The starting design was a helical minibinder of 94 residues that laid its second and fifth helices against a largely helical patch of its target, a HicB-like antitoxin domain-containing protein from a viral metagenome.

Target: MTYVYVVIENGDPYPAVYTSFAVAVSAAKVRHAETIIEELLEADGEPICSDLDVPENEITGKTLLYVEKGIHIEICKLPITSV

Starting design: GEELSAETLRSKFKAFIKLVKEQGLDKKDVAAFMAKLIKVVDDEKAFKKVLKDLSKDDKYKKIFEVLRKVFSADDKDLDERIRIFLAYFAFFRN

Backbone model:
Amino acid sequence: MTYVYVVIENGDPYPAVYTSFAVAVSAAKVRHAETIIEELLEADGEPICSDLDVPENEITGKTLLYVEKGIHIEICKLPITSV
Amino acid sequence: GEELSAETLRSKFKAFIKLVKEQGLDKKDVAAFMAKLIKVVDDEKAFKKVLKDLSKDDKYKKIFEVLRKVFSADDKDLDERIRIFLAYFAFFRN
């Protein structure tokens, strides 16, 4: 069974699909890099609210990430089927 | 030159934050600077071009100089070391 990863942000899918969970996470990190970096700089070594270093949810195939200020990201593992 | 282990990169990130604070740099501008470079971090040629352009931009040149200070004493291939630092920060910081 071949799988792809779809990234859905606040109900809106990214315009690409990804070949691995790590690449899907990286796409979200790059998209929100400015927000995450600003948060890190403001936190001055303390933990930040954004949480994108989440292990893949292998039970549901749906992994939830969060970026500060209400940005909810779901990475969905979906099978590719010919039928 | 200095080996860029995860421990070394975390140390350089702390040094960068300290210098940003000491020099009173606008954190939003710093975040924008780093994010612009992260978007091209996988393309060495594009990264060098963007870094060069930003280093000449009045808004960002002080931020570049702080980053240079973090690496400059011991580093050749400064552009590549900055690229590794930003890639670590963006993808492996955990």

All structures and effects described here came from prediction rather than measurement. Binder helix 2, from K27 to I38, ran along target V30, A33, E34, I37, E38, L41 and E42. From helix 5, binder F89 reached target I37 and L40, and binder F91 met target S26 and V30. In helix 1, binder F13 touched target L40, while binder K21 formed a salt bridge with target D44. Each candidate was made from the incumbent, the best design up to that point.

The first candidate changed A to E at position 90, in helix 5, where the alanine grazed target K29. Predicted binding was weaker, and the alanine stayed. The glutamate found no lasting partner, despite the nearby lysine, so it may have carried an uncompensated charge into the interface.

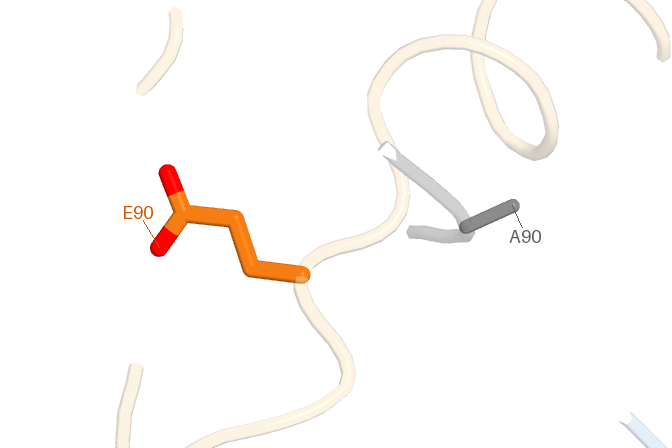
A to E at position 90, with the old binder laid onto the new pose, the old side chain gray and the new one orange; target residues, blue in other close-ups, are too distant to be drawn. Only one of the repeated predictions is pictured each time, with dashes for its possible hydrogen bonds; a bond that most other predictions lack is treated as absent in the text.

Next came A to I at position 35, where the helix 2 alanine rested against target A33 and E34. This was computed to be strongly unfavorable and was dropped. The binder could no longer be placed reliably, suggesting that the helices approached too closely here for a branched side chain.

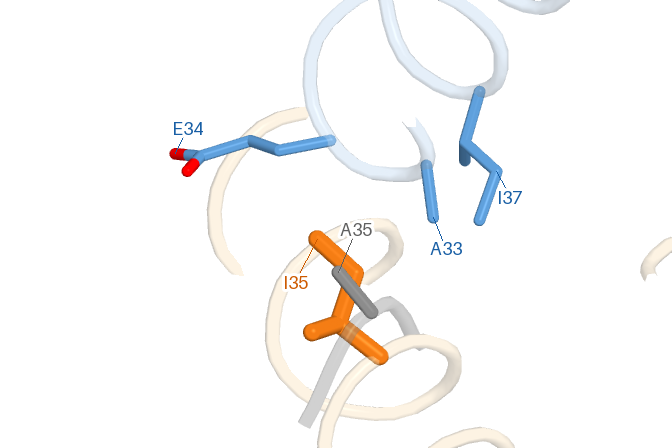
A to I at position 35, with target A33, E34 and I37.

A turn earlier, A to V at position 31 replaced an alanine nestled among target E34, I37 and E38. The modelled interface deteriorated, so the substitution was not kept. Valine held the same neighbors, but binder K27 lost target L41, as though the added bulk had nudged the helix outward.

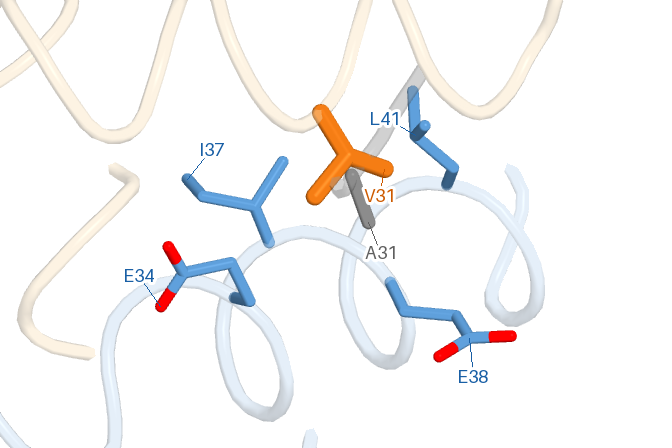
A to V at position 31, with target E34, I37, E38 and L41.

The substitution of A to I at position 90 returned to the alanine that skimmed target K29. Predicted affinity was much higher, and this candidate became the incumbent. I90 made a backbone hydrogen bond to target K29 and leaned on target I36, while binder F91 also gained contact with that lysine. A larger nonpolar side chain probably covered a surface that alanine could not reach and glutamate did not suit.

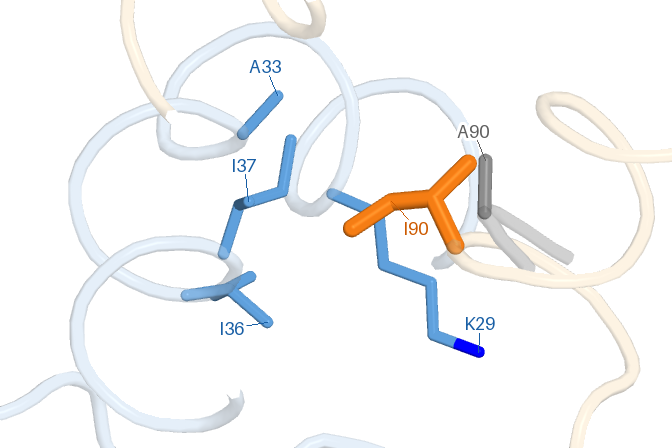
A to I at position 90, with target K29, A33, I36 and I37.

With I90 in place, S to A at position 72 altered a loop residue that had no persistent contact with the target. Predicted binding was essentially unchanged, and the serine was retained. The alanine likewise stayed clear of the interface.

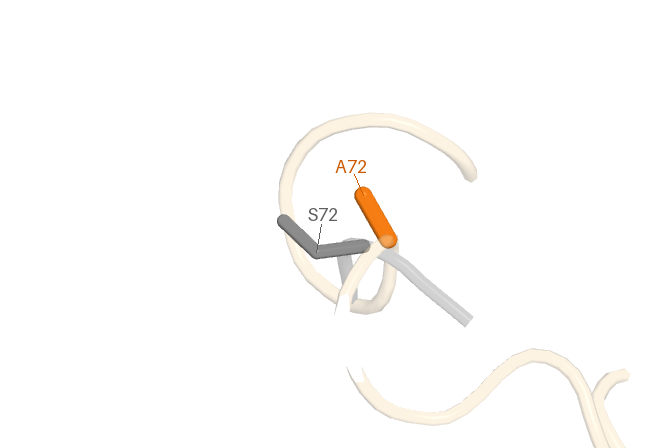
S to A at position 72, with no target residue near enough to be drawn.

Three substitutions then came together: V to T at position 30, A to K at position 32 and R to N at position 93. Binder V30 had touched target L41, A32 had brushed target E34, and R93 had lain against target L40. The combination was computed to be about neutral and was set aside. T30 kept target L41, K32 settled against target E34, and N93 only grazed target D53, while binder F13 regained target L40. Small gains and losses may have cancelled.

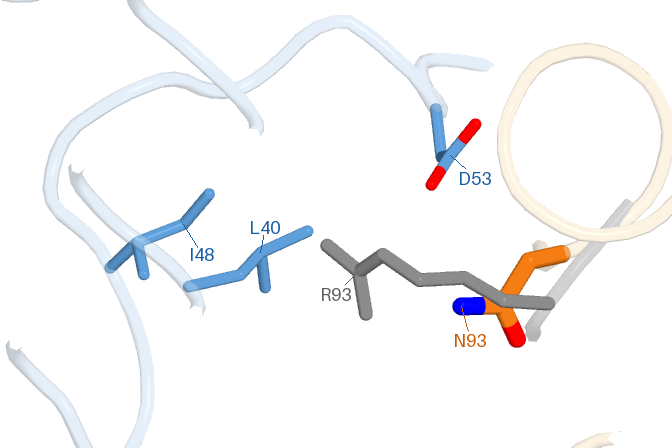
R to N at position 93, with target L40, I48 and D53.

Another candidate changed V to W at position 30, the binder valine adjoining target L41. It was a far poorer predicted binder and was discarded. No dependable arrangement of the complex emerged; the indole was probably too large for a site that had accommodated valine and threonine.

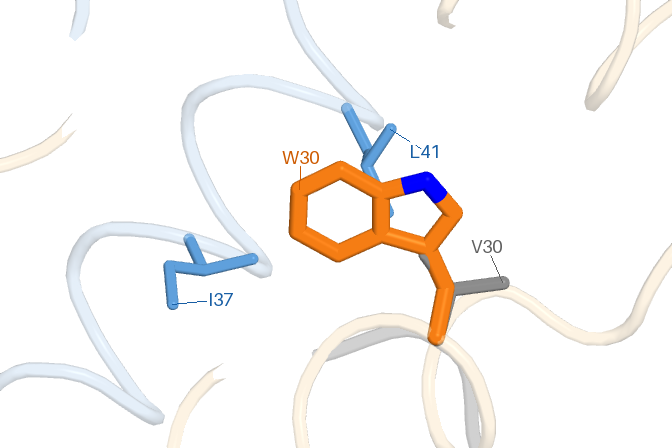
V to W at position 30, with target I37 and L41.

Near the start of helix 2, K to R at position 28 replaced a lysine lying against target E38. Predicted affinity hardly moved, and the incumbent stood. Arginine met the same glutamate, so either long, positive side chain seemed to serve.

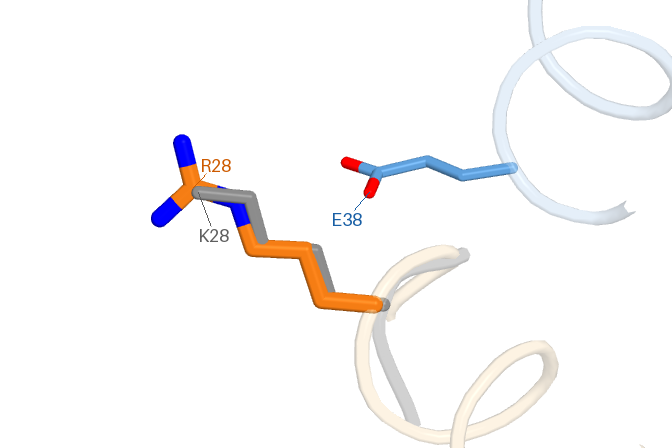
K to R at position 28, with target E38.

Toward the other end of that helix, I to R at position 38 exchanged an isoleucine in contact with target A33. Predicted binding was much weaker, and the isoleucine stayed. The binder had no well-defined placement, plausibly because a long, charged group had been brought onto a nonpolar patch.

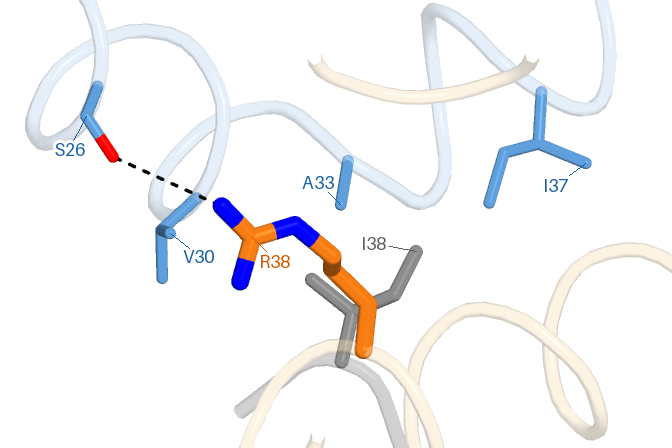
I to R at position 38, with target S26, V30, A33 and I37.

The valine beside target L41 was varied again with V to Y at position 30. The modelled interface deteriorated sharply, leaving the incumbent in place. As with tryptophan, the binding geometry became uncertain, which supported the idea that an aromatic ring did not fit here.

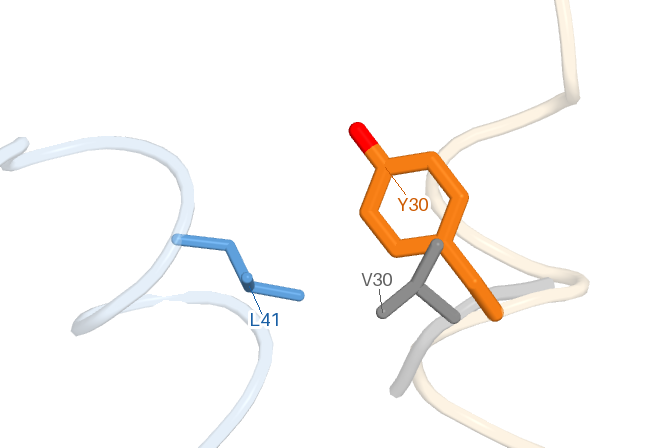
V to Y at position 30, with target L41.

The next candidate combined K to M at position 21, K to R at position 27 and A to L at position 35. Binder K21 had paired with target D44, K27 had lain along target L41 and E42, and A35 had faced target A33 and E34. Predicted affinity was far lower, and none was kept. With no reliable complex to inspect, both removal of the salt bridge and crowding at position 35 remained possible causes.

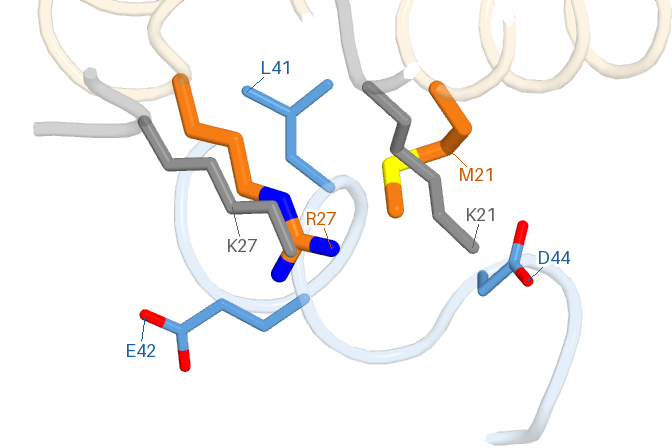
K to R at position 27 and K to M at position 21, with target L41, E42 and D44.

Then came F to Y at position 13, M to Y at position 34 and N to H at position 94. In the incumbent, F13 had no stable partner, M34 sat on target I37, and N94 hydrogen-bonded to target D53. The set was computed to be highly unfavorable and was rejected. Y34 still met target I37, but Y13 and H94 only skimmed target L40 and D53, respectively, and binder A35 and I38 both lost target A33. The rigid ring at position 34 may have propped helix 2 away, although the lost hydrogen bond could also have mattered.

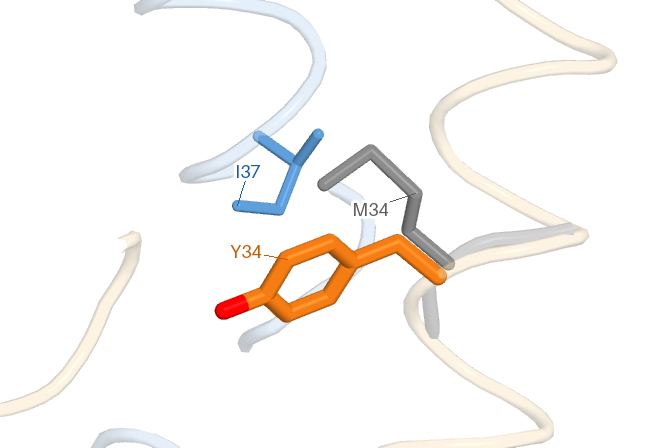
M to Y at position 34, with target I37.

Another combination joined I to V at position 17, A to R at position 32 and D to N at position 42. Binder I17 had lightly touched target L40, L41 and D44, A32 had brushed target E34, and the loop residue D42 had no regular contact. The modelled interface improved, and all three passed into the new incumbent. R32 lay against target E34 and formed a salt bridge with it, whereas V17 only grazed target L41 and D44 and N42 remained uninvolved. The new charge pair was the likeliest explanation, but it was never tested alone.

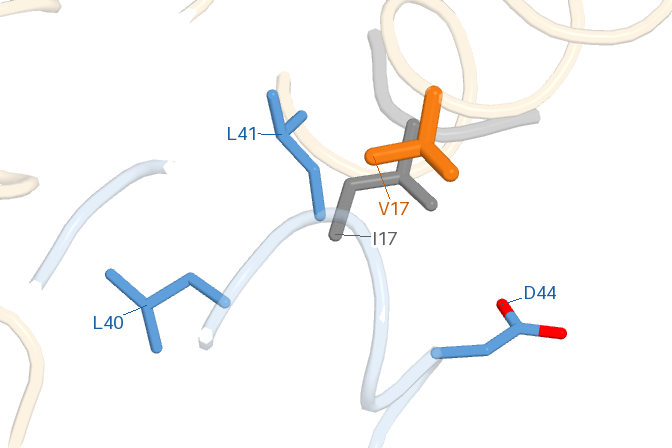
I to V at position 17, with target L40, L41 and D44.

On this background, A to L at position 35 was tried by itself, replacing the alanine against target A33 and E34. The result was a much poorer predicted binder, and the alanine stayed. Leucine made only glancing contact with target A33, E34 and I37. Binder K28 lost target E38, and binder A31 and R32 no longer nestled against target E34. Gains elsewhere, including a salt bridge from binder K27 to target E42, did not compensate. The larger side chain appeared to wedge the helices apart.

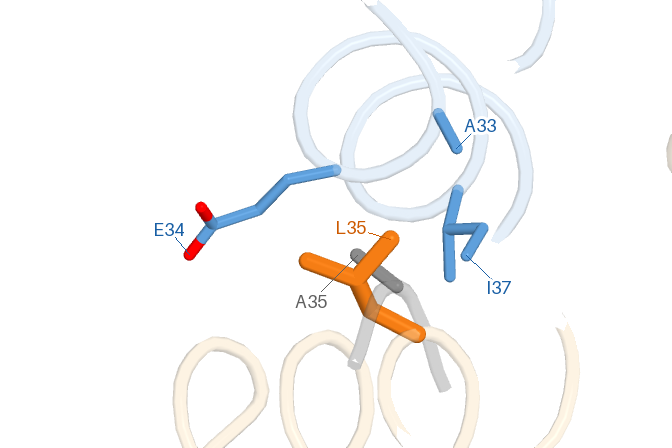
A to L at position 35, with target A33, E34 and I37.

A further candidate carried A to F at position 35, I to V at position 90 and R to Y at position 93. Binder A35 had adjoined target A33 and E34, I90 had covered target K29, A33 and I36, and R93 had touched target L40. Predicted binding was far weaker, so the incumbent remained. F35 and Y93 kept their predecessors' partners, but V90 shifted to target I37, binder A31 lost target E34, and binder I38 lost target A33. Crowding at position 35 would fit the earlier results, though reduced coverage at position 90 may have contributed.

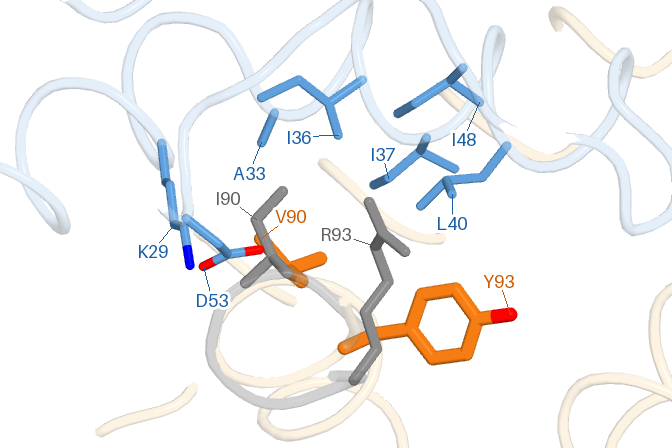
R to Y at position 93 and I to V at position 90, with target K29, A33, I36, I37, L40, I48 and D53.

At the binder's amino terminus, E to A at position 2 changed a loop residue lacking any steady target partner. Predicted affinity stayed about level, and the substitution was not adopted. Alanine did not engage the target either.

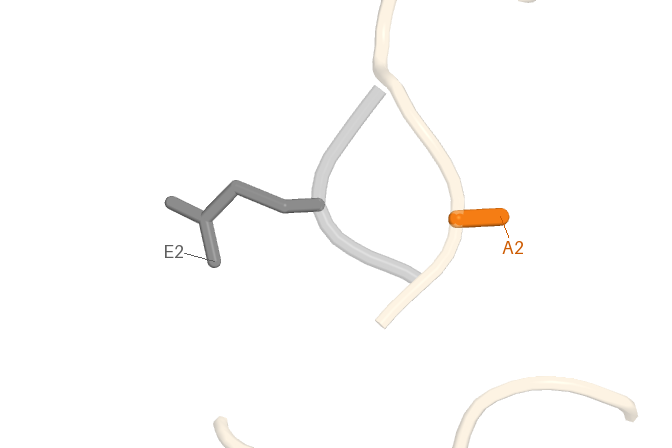
E to A at position 2, with the old binder laid onto the new pose and no target residue close enough to be drawn.

The following candidate made the substitutions F to L at position 13, R to Q at position 32 and I to Q at position 38. Binder F13 had contacted target L40, R32 had bridged to target E34, and I38 had rested on target A33 and I37. The modelled interface deteriorated severely, and all three were dropped. No trustworthy placement remained. A polar residue at position 38 echoed the arginine result, but its effect could not be separated from losing the charge pair or the aromatic ring.

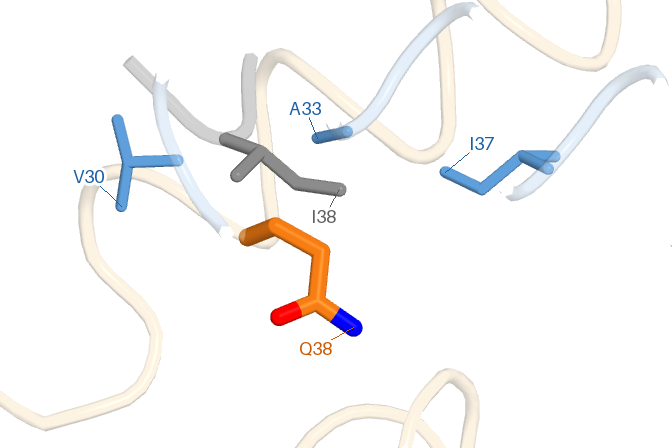
I to Q at position 38, with target V30, A33 and I37.

In helix 5, F to L at position 89 replaced a phenylalanine that by now only brushed target L40. Predicted binding was stronger, and the candidate became the incumbent. L89 settled onto target I37, and binder F13 and F16 both gained target L41, although binder K28 lost its close packing with target E38. The smaller, more flexible leucine probably let the neighboring helices seat more snugly.

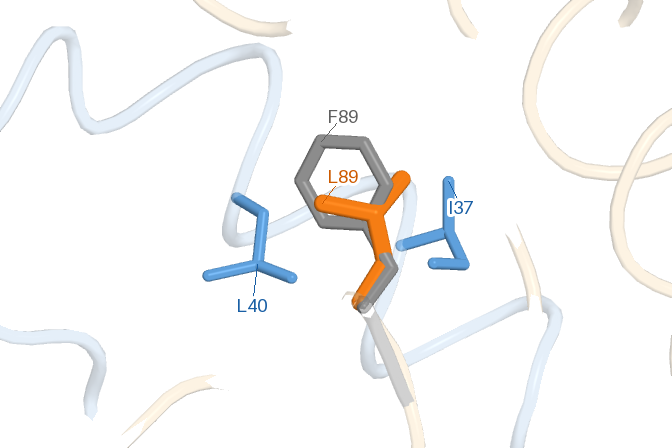
F to L at position 89, with target I37 and L40.

That candidate was the best overall, carrying V17, R32, N42, L89 and I90. It was a far better predicted binder than the starting design, and its interface was modelled with confidence.

Final design: GEELSAETLRSKFKAFVKLVKEQGLDKKDVARFMAKLIKVVNDEKAFKKVLKDLSKDDKYKKIFEVLRKVFSADDKDLDERIRIFLAYLIFFRN

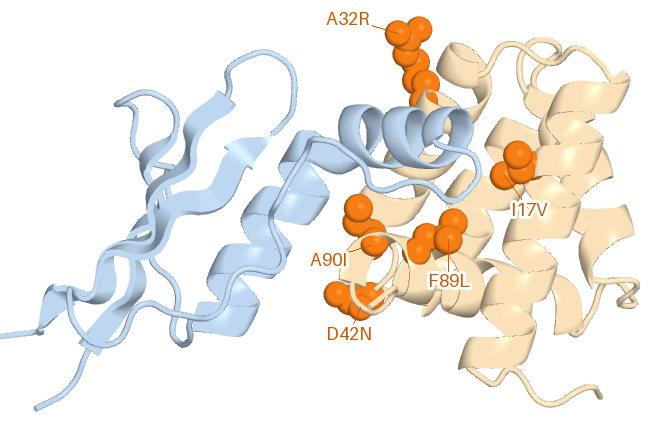
The whole final complex, with the target pale blue, the binder pale orange and the side chains that differ from the start shown as orange spheres.

Taken together, the predictions favored a close nonpolar fit over target A33, I36, I37, L40 and L41. On the binder, that meant isoleucine at position 90, leucine at 89 and a hydrophobic residue at 38, supported by M34 and by F13, F16 and F91. Helix 2 fared best with alanine at positions 31 and 35 and a compact side chain at 30. Around this core, the favored design paired binder K21, K28 and R32 with target D44, E38 and E34, respectively, although no salt bridge had its contribution isolated. The predictions argued against added bulk at binder positions 31 and 35, aromatic rings at 30, and the charged residues tried at 38 and 90, while loop substitutions at positions 2 and 72 made little difference.